# A nanobody against a Rap1a domain protein

The target is a Rap1a immunity protein domain-containing protein from Pseudomonas.

Target sequence, possibly a single domain: MLPKIRWAILTVMTMASAQPAFAYTGNDLVDWSRGFDAMQSGGVATWKDGMFVGYVAGVAETVNGVIYCPKREPTHLQNAAIVAKQLKANPEVWAEDASVIVVTALRSVAPCPKP

Starting nanobody, numbered sequentially like the target: QVQLQESGGGLVQAGGSLRLSCAASGRTDSIYAMGWFRQAPGKEREFVAAVSLRRDKTYYADSVKGRFTISRDNAKNTVFLQMNSLKPEDTAVYYCAGDDDYLGLPPLLNYDYWGKGTQVTVSS

Modelled complex:
Amino acid sequence: MLPKIRWAILTVMTMASAQPAFAYTGNDLVDWSRGFDAMQSGGVATWKDGMFVGYVAGVAETVNGVIYCPKREPTHLQNAAIVAKQLKANPEVWAEDASVIVVTALRSVAPCPKP
Amino acid sequence: QVQLQESGGGLVQAGGSLRLSCAASGRTDSIYAMGWFRQAPGKEREFVAAVSLRRDKTYYADSVKGRFTISRDNAKNTVFLQMNSLKPEDTAVYYCAGDDDYLGLPPLLNYDYWGKGTQVTVSS
């Protein structure tokens, strides 16, 4: 009776989980901006208001003078108000990347002169 | 310059269909977005549908989704709006618009080029 010598093959199966690259979307901007009007009317700022204004501010600073050319320096709240208005009016873009929404909204108000 | 010419408007019964066309001419090689807007009397102009030529993607206002289809003929720089299951609320002047913003989202653009508009009237 011949015993089989089995080589124990330890198969390490690395499951590459397909984690989504978490680009924020318009749906995140909508969620963060729900209380924005109330905050501007004297309500208490929430952490979501901070996310909304901070996100818009970061994008606005990056593109200011490049593709967004306001004639006077807007406040971060003014830039956030521009984006909030466009989000409310355009639910068809809510699944798009948040950064592209912000850039398009700001540029549409004050584009830089074309070269 | 870019010129936009709409055609295909008219009078139709509720439940009917119309097909609008918009032909772009002039310096069309830099047009990256084309779309349709409408304005009913006493109302603000509203977004209807648009196509991004760069992204090869279409966008629809919620009020027309499933009823209207935007399409294009790249060789002729023409976009079409197939309007099915028309309602009296769809009555408006329909405007074609075009823009050269390569990266922007067509529904949000402040379009540089506009057609003269075509009347669509849906009778009940």

Every structure and effect described here is computed, and none has been confirmed by experiment.

## CDR3 along the target's V100–S108 helix

The first step is D101Y+L103G in the binder's CDR3. D101 lies against the target's R107 and forms a salt bridge with it, while L103 only brushes the target's V100. The pair leaves the nanobody a stronger predicted binder and becomes the template, the design on which further mutations are made. Y101 keeps the packing against R107, G103 grazes the target's V100 and T104, and the binder's N110 loses a backbone hydrogen bond to the target's S108. An aromatic ring can make a good partner for arginine, and glycine may let the loop settle, but this step cannot separate the two effects.

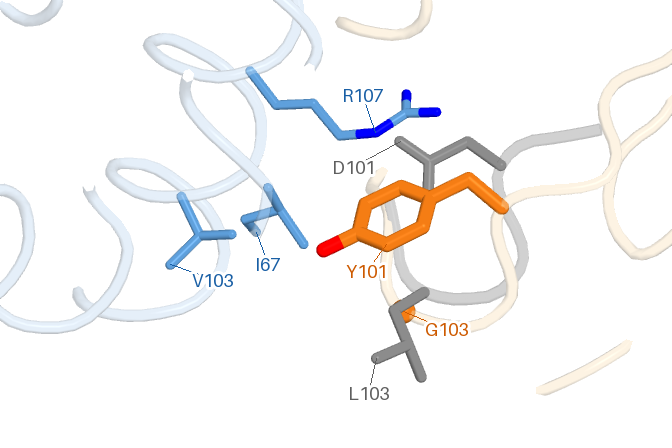
D101Y+L103G near the target's I67, V103 and R107, with old side chains in gray, new ones in orange and target residues in blue. Each close-up shows one of several predicted models, with close polar atoms joined by dashes; only those that persist from model to model count as bonds in the text.

G103Y+G104H replaces neighboring CDR3 glycines, both in light contact with the target's T104 and the first also with V100. With these mutations in place, the binder is predicted to underperform the template by a wide margin. The model finds no reliable binding geometry. Adding rings may crowd the helix or prevent a turn that glycine allows, and either mutation could be responsible.

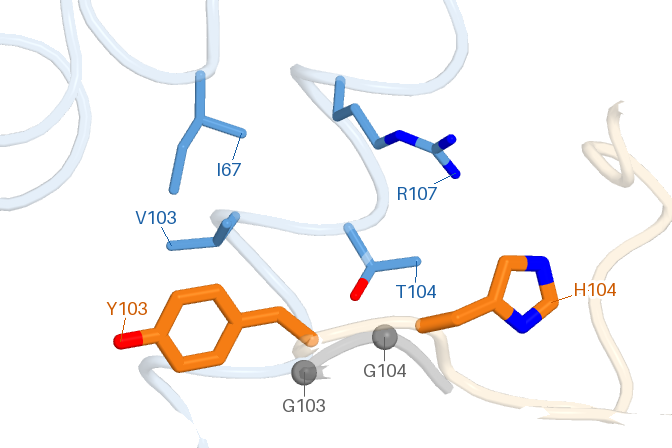
G103Y+G104H with the target's I67, V103, T104 and R107.

Next comes L105I. The binder's L105 rests on the target's E96, V100 and I101, and makes a backbone hydrogen bond to T104. This variant is predicted to bind about as strongly as the template, which stays unchanged. Isoleucine preserves those contacts and also reaches the target's V93, so this largely hydrophobic patch seems to accept either isomer.

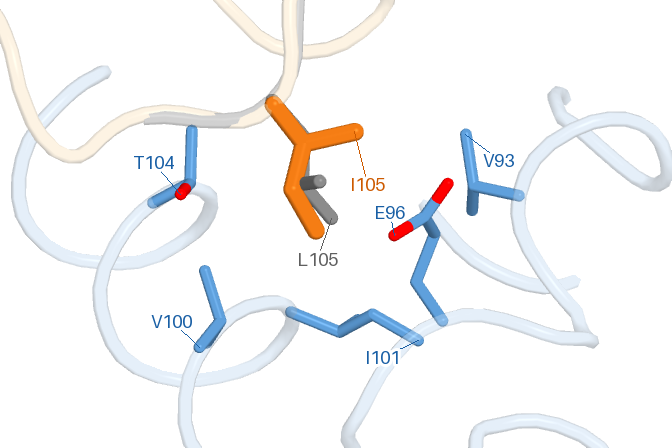
L105I among the target's V93, E96, V100, I101 and T104.

P106V alters a CDR3 proline that has no lasting contact with the target. If it were made, binding would probably be severely compromised. The variant has no well-defined position on the target, which lost contacts cannot explain. Proline restricts the backbone, and here it may hold its neighbors in the shape that fits.

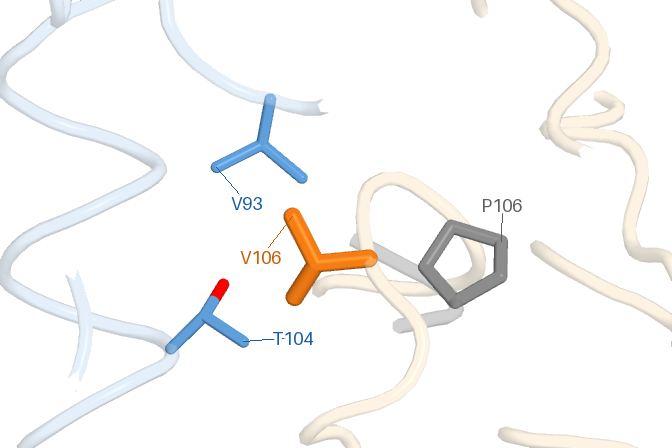
P106V with the target's V93 and T104.

Y101D removes the tyrosine lying against the target's R107 and restores the original aspartate. Relative to the template, it makes the predicted interaction much weaker, and no dependable complex emerges. Aspartate did form a salt bridge in the starting design, where the binder still had L103. With G103 present, however, the loop appears to depend on tyrosine, perhaps for its broad packing surface.

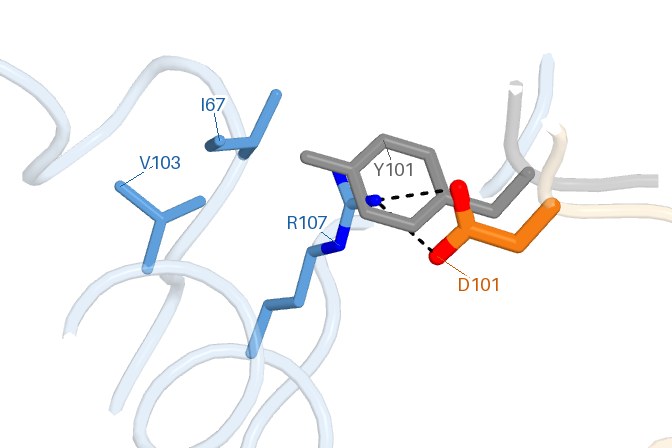
Y101D beside the target's I67, V103 and R107.

G103R changes the binder glycine that skims the target's V100 and T104. It leaves the nanobody a far weaker predicted binder, with its placement uncertain. Leucine was accommodated here at the start, so glycine is not the only residue that can sit here. Arginine's length, or its positive charge near the target's R107, may be the difficulty.

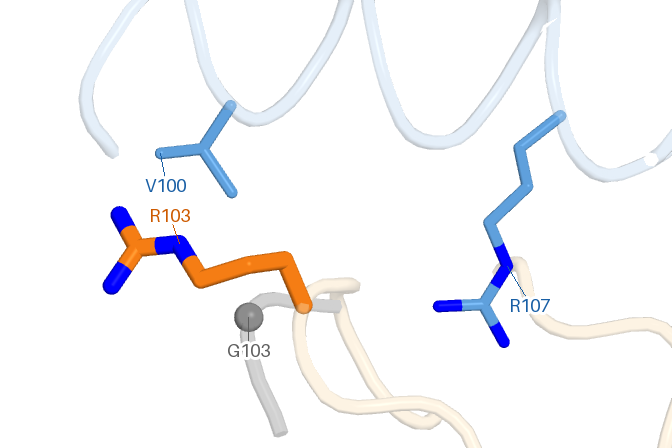
G103R with the target's V100 and R107.

Y101H offers the target's R107 a different ring in place of the binder's tyrosine. With histidine there, the binder is expected to fall well short of the template, and the model cannot settle on a complex. Taken with the aspartate result, this suggests that the site favors tyrosine's larger face over a smaller, more polar side chain.

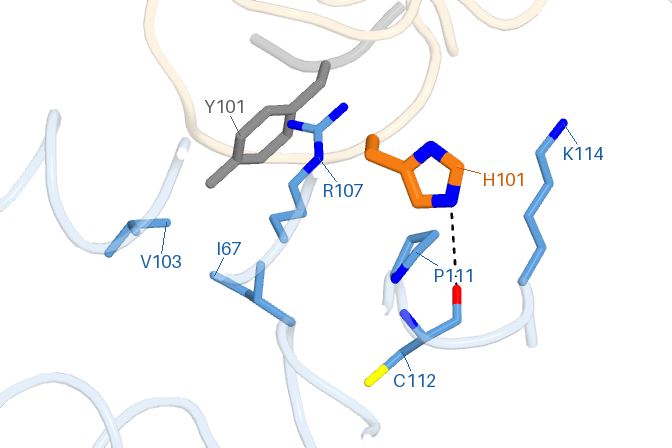
Y101H with the target's I67, V103, R107, P111, C112 and K114.

## The flanks at target residues E96 and S108

Y59N+N110S changes both flanks at once. In CDR2, Y59 packs against the target's E96 and hydrogen bonds to it. In CDR3, N110 lies against the target's S108 and hydrogen bonds to its backbone. This binder is predicted to bind much more weakly than the template and lacks a convincing bound arrangement. Both replacements are shorter and may fail to reach their partners, though the pair does not show which matters.

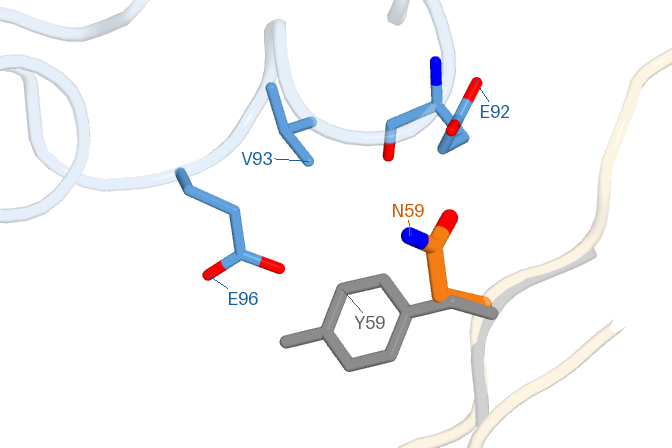
Y59N, laid onto the earlier design's pose, with the target's E92, V93 and E96.

L109I concerns a CDR3 leucine at the fringe of the target's T104 and R107. If it were made, binding would probably be almost untouched, and the template keeps leucine. I109 lightly touches T104 and S108. Elsewhere, the binder's Y101 gains packing on T104 and its N110 regains the backbone hydrogen bond to S108. These additions bring no clear benefit, and the position seems to tolerate an aliphatic residue of the same size.

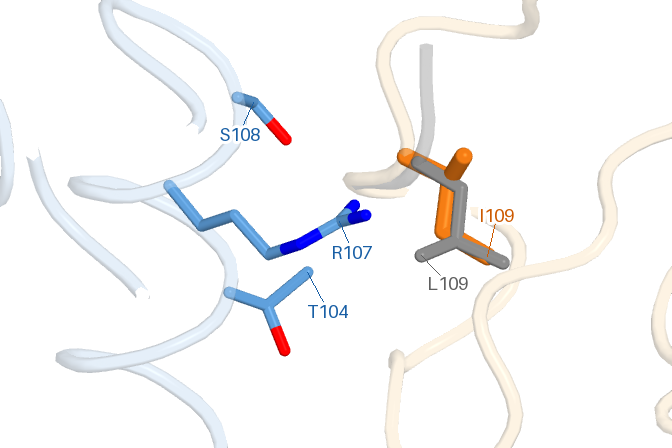
L109I beside the target's T104, R107 and S108.

## The patch around target residues V93 and T104

L105S+P107M alters the middle of CDR3, where L105 covers the target's E96, V100 and I101, and P107 rests on E92 and V93. Relative to the template, the pair weakens the computed interaction greatly, leaving no trustworthy model of the complex. Serine offers little hydrophobic surface, and methionine lacks proline's rigidity. Either loss could account for the result.

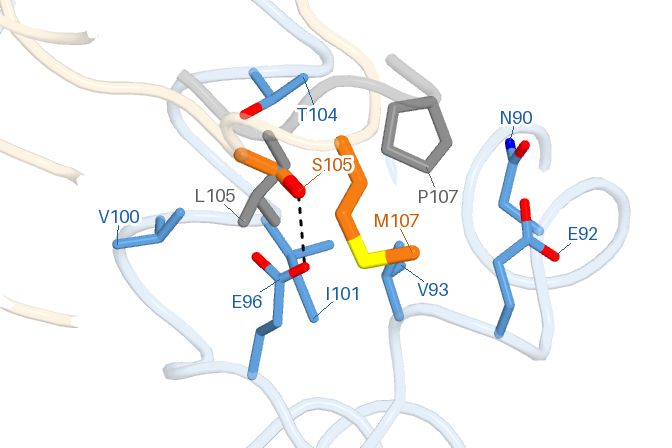
L105S+P107M with the target's N90, E92, V93, E96, V100, I101 and T104.

L109F returns to the binder leucine that just reaches the target's T104 and R107. It leaves the nanobody a much weaker predicted binder, without a settled orientation. Since leucine and isoleucine perform alike, the rigid phenyl ring is probably too bulky, either for the interface or for the loop's own packing. A light contact need not mean spare room.

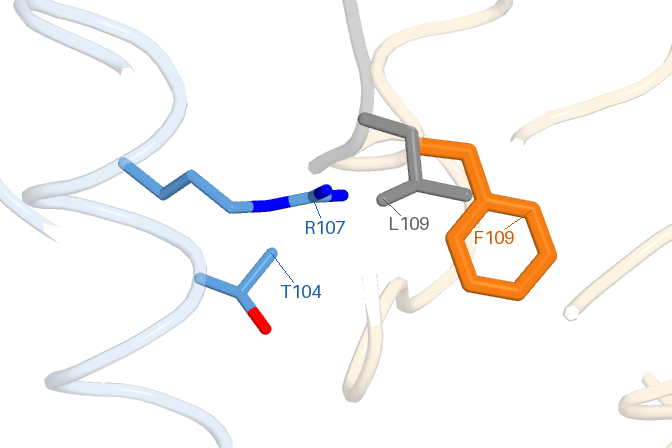
L109F beside the target's T104 and R107.

## The rim at target residues E92, E96 and P111

Y59N now appears alone, replacing the CDR2 tyrosine that packs on and hydrogen bonds to the target's E96. With it in place, the binder is predicted to trail the template badly, and its position is again unresolved. This mutation is therefore enough to explain the result of Y59N+N110S. Asparagine can donate a hydrogen bond, but probably lacks the reach and packing surface of tyrosine.

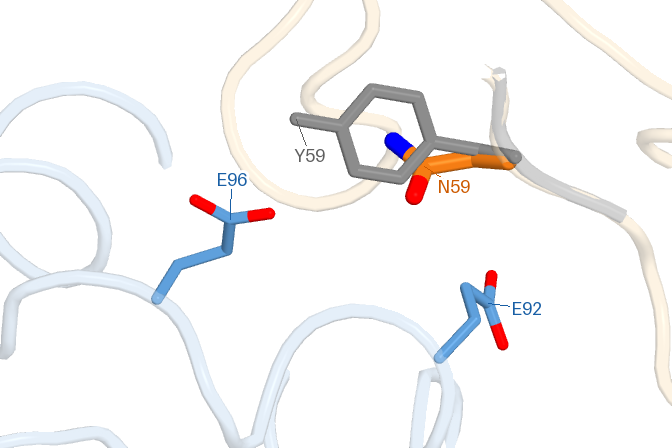
Y59N, laid onto the earlier design's pose, with the target's E92 and E96.

The next step is P107K, at the CDR3 proline lying on the target's E92 and V93. This variant is expected to bind far more weakly than the template, and no credible bound structure is found. Lysine might in principle pair with E92, but a compact, rigid, nonpolar ring seems more valuable. That reading also fits the earlier variant with methionine here.

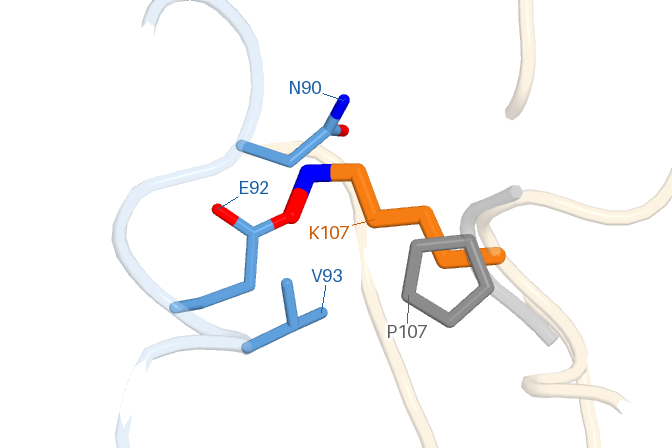
P107K near the target's N90, E92 and V93.

N110K replaces the CDR3 asparagine that packs on the target's S108 and hydrogen bonds to its backbone. If it were made, binding would probably improve, and this variant becomes the template. K110 makes a backbone hydrogen bond to S108, keeps the packing there and extends to the target's P111. No salt bridge appears, so the gain may come from lysine's long hydrocarbon stem lying along the surface.

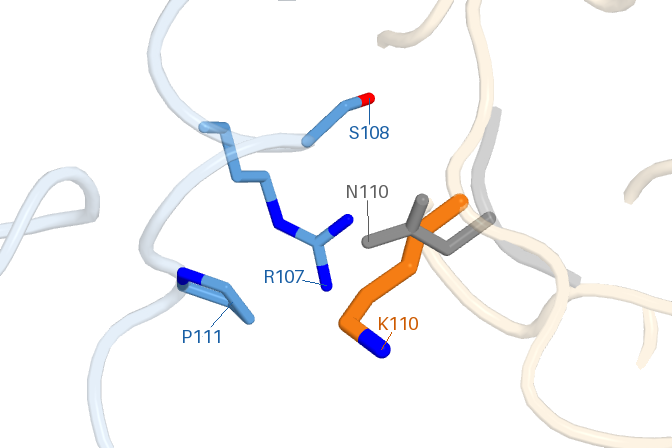
N110K with the target's R107, S108 and P111.

## The CDR2 and CDR3 loops around the contact surface

Y102R+L105I combines two CDR3 mutations. Y102 has no persistent target contact, whereas L105 sits on the target's E96, V100 and I101. Relative to the template, the pair makes the predicted interaction stronger, and both mutations are carried forward. I105 again adds V93 and keeps the backbone hydrogen bond to T104, while R102 finds no regular partner on the target. L105I alone made little difference in an earlier template, which points tentatively to R102 or to the combination. The contacts do not show how arginine would help.

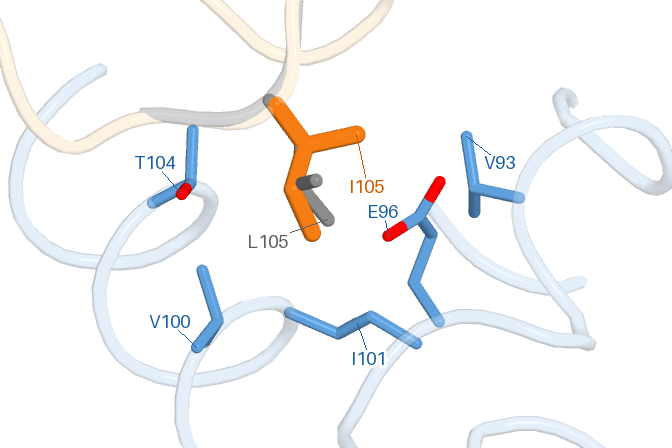
L105I among the target's V93, E96, V100, I101 and T104.

R54L changes a CDR2 arginine with no consistent target contact. It leaves the nanobody a stronger predicted binder and joins the template. L54 makes no steady contact either, so the interface offers no direct explanation. An effect on the shape or charge of CDR2 is possible.

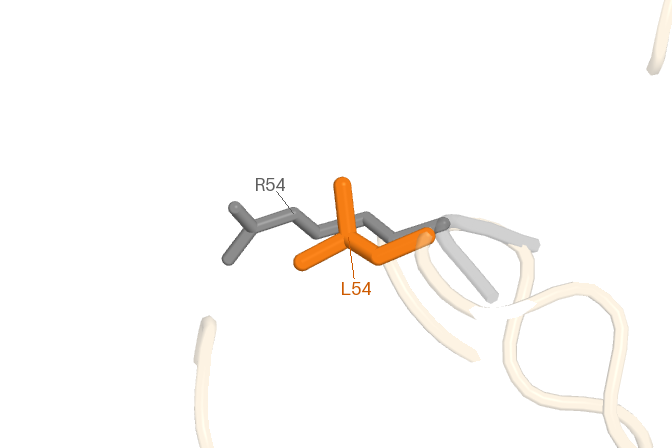
R54L, with no target residue close enough to be drawn.

## The surface from target residue Q86 to P111

L108T replaces a CDR3 leucine that packs against the target's Q86, N90, V93, I101 and T104, and makes a backbone hydrogen bond to S108. With threonine in place, the binder is predicted to fall far below the template, and the model cannot place it reliably. Leucine appears to act as a hydrophobic anchor, filling a site that the shorter, more polar threonine would leave partly empty.

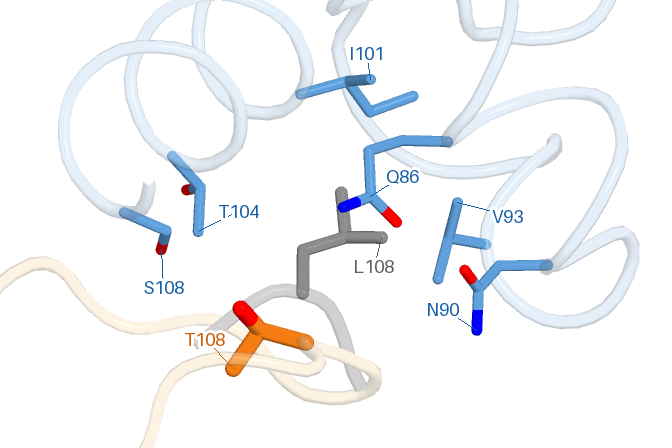
L108T, laid onto the earlier design's pose, with the target's Q86, N90, V93, I101, T104 and S108.

Next is R55N+K110S. In the current template, R55 of CDR2 forms a salt bridge with the target's E96, and K110 engages S108 and P111. This binder is predicted to bind more weakly than the template. N55 has no stable target contact, and S110 keeps only the packing on S108. Losing the charge pair or losing lysine's contacts could each contribute.

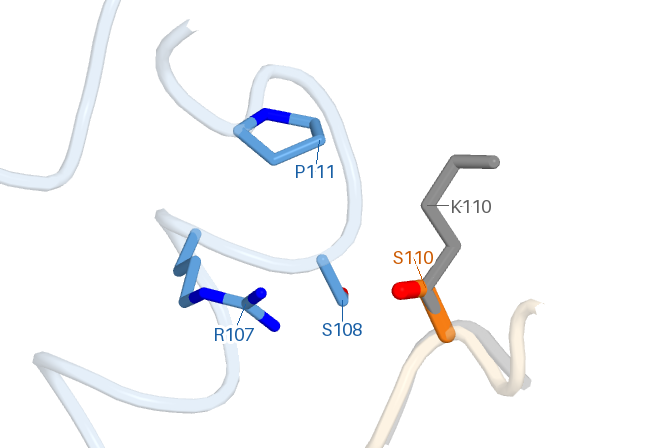
K110S with the target's R107, S108 and P111.

D99S+K110S changes the binder's D99, which only grazes the target's R107, along with the lysine that lies on S108 and P111. If both mutations were made, binding would probably be compromised, so the template stands. S99 loses touch with the target, and S110 again only packs on S108. The binder's F47 leaves the target's E92, and its L108 loses the backbone hydrogen bond to S108. The binder's D112 gains a salt bridge with the target's K114, but its D62 comes close to the like-charged E92. K110S is a plausible shared cause in this step and the previous one, although it is never tested alone.

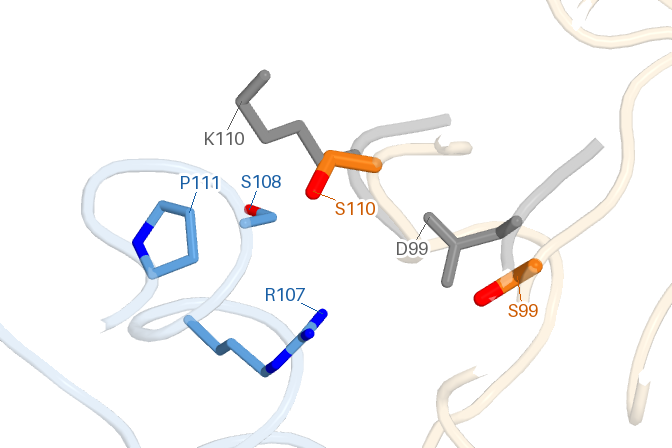
D99S+K110S with the target's R107, S108 and P111.

## What the target asks of a binder

The best design carries R54L+D101Y+Y102R+L103G+L105I+N110K. It is predicted to bind far better than the starting nanobody, and its interface is modelled with confidence.

Final sequence: QVQLQESGGGLVQAGGSLRLSCAASGRTDSIYAMGWFRQAPGKEREFVAAVSLLRDKTYYADSVKGRFTISRDNAKNTVFLQMNSLKPEDTAVYYCAGDDYRGGIPPLLKYDYWGKGTQVTVSS

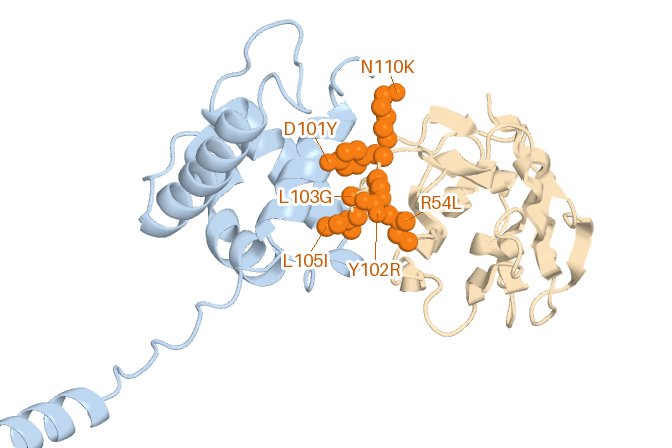
The final complex, with the target in pale blue, the binder in pale orange and side chains that differ from the start as orange spheres.

The predictions favor a hydrophobic CDR3 core laid over the target's V93, V100, I101 and T104. In the binder, that means leucine or isoleucine at 105, leucine at 108, and prolines at 106 and 107 that probably shape the loop. Backbone hydrogen bonds to the target's T104 and S108 accompany this packing.

Around the core, they favor the binder's Y101 against the target's R107, K110 along S108 and P111, and Y59 at E96. The binder's R55 and K57 also pair with E96, its D100 pairs with K114, and its framework F47 rests on E92, though none of these is tested singly. The binder's L54 and R102 accompany predicted gains without steady contact.

The predictions argue against smaller polar residues at binder positions 59, 101 and 108, against replacing either proline, and against phenylalanine at 109, where leucine or isoleucine serves. They also disfavor arginine at 103 and rings at 103 and 104 together, so the glycines there are best kept.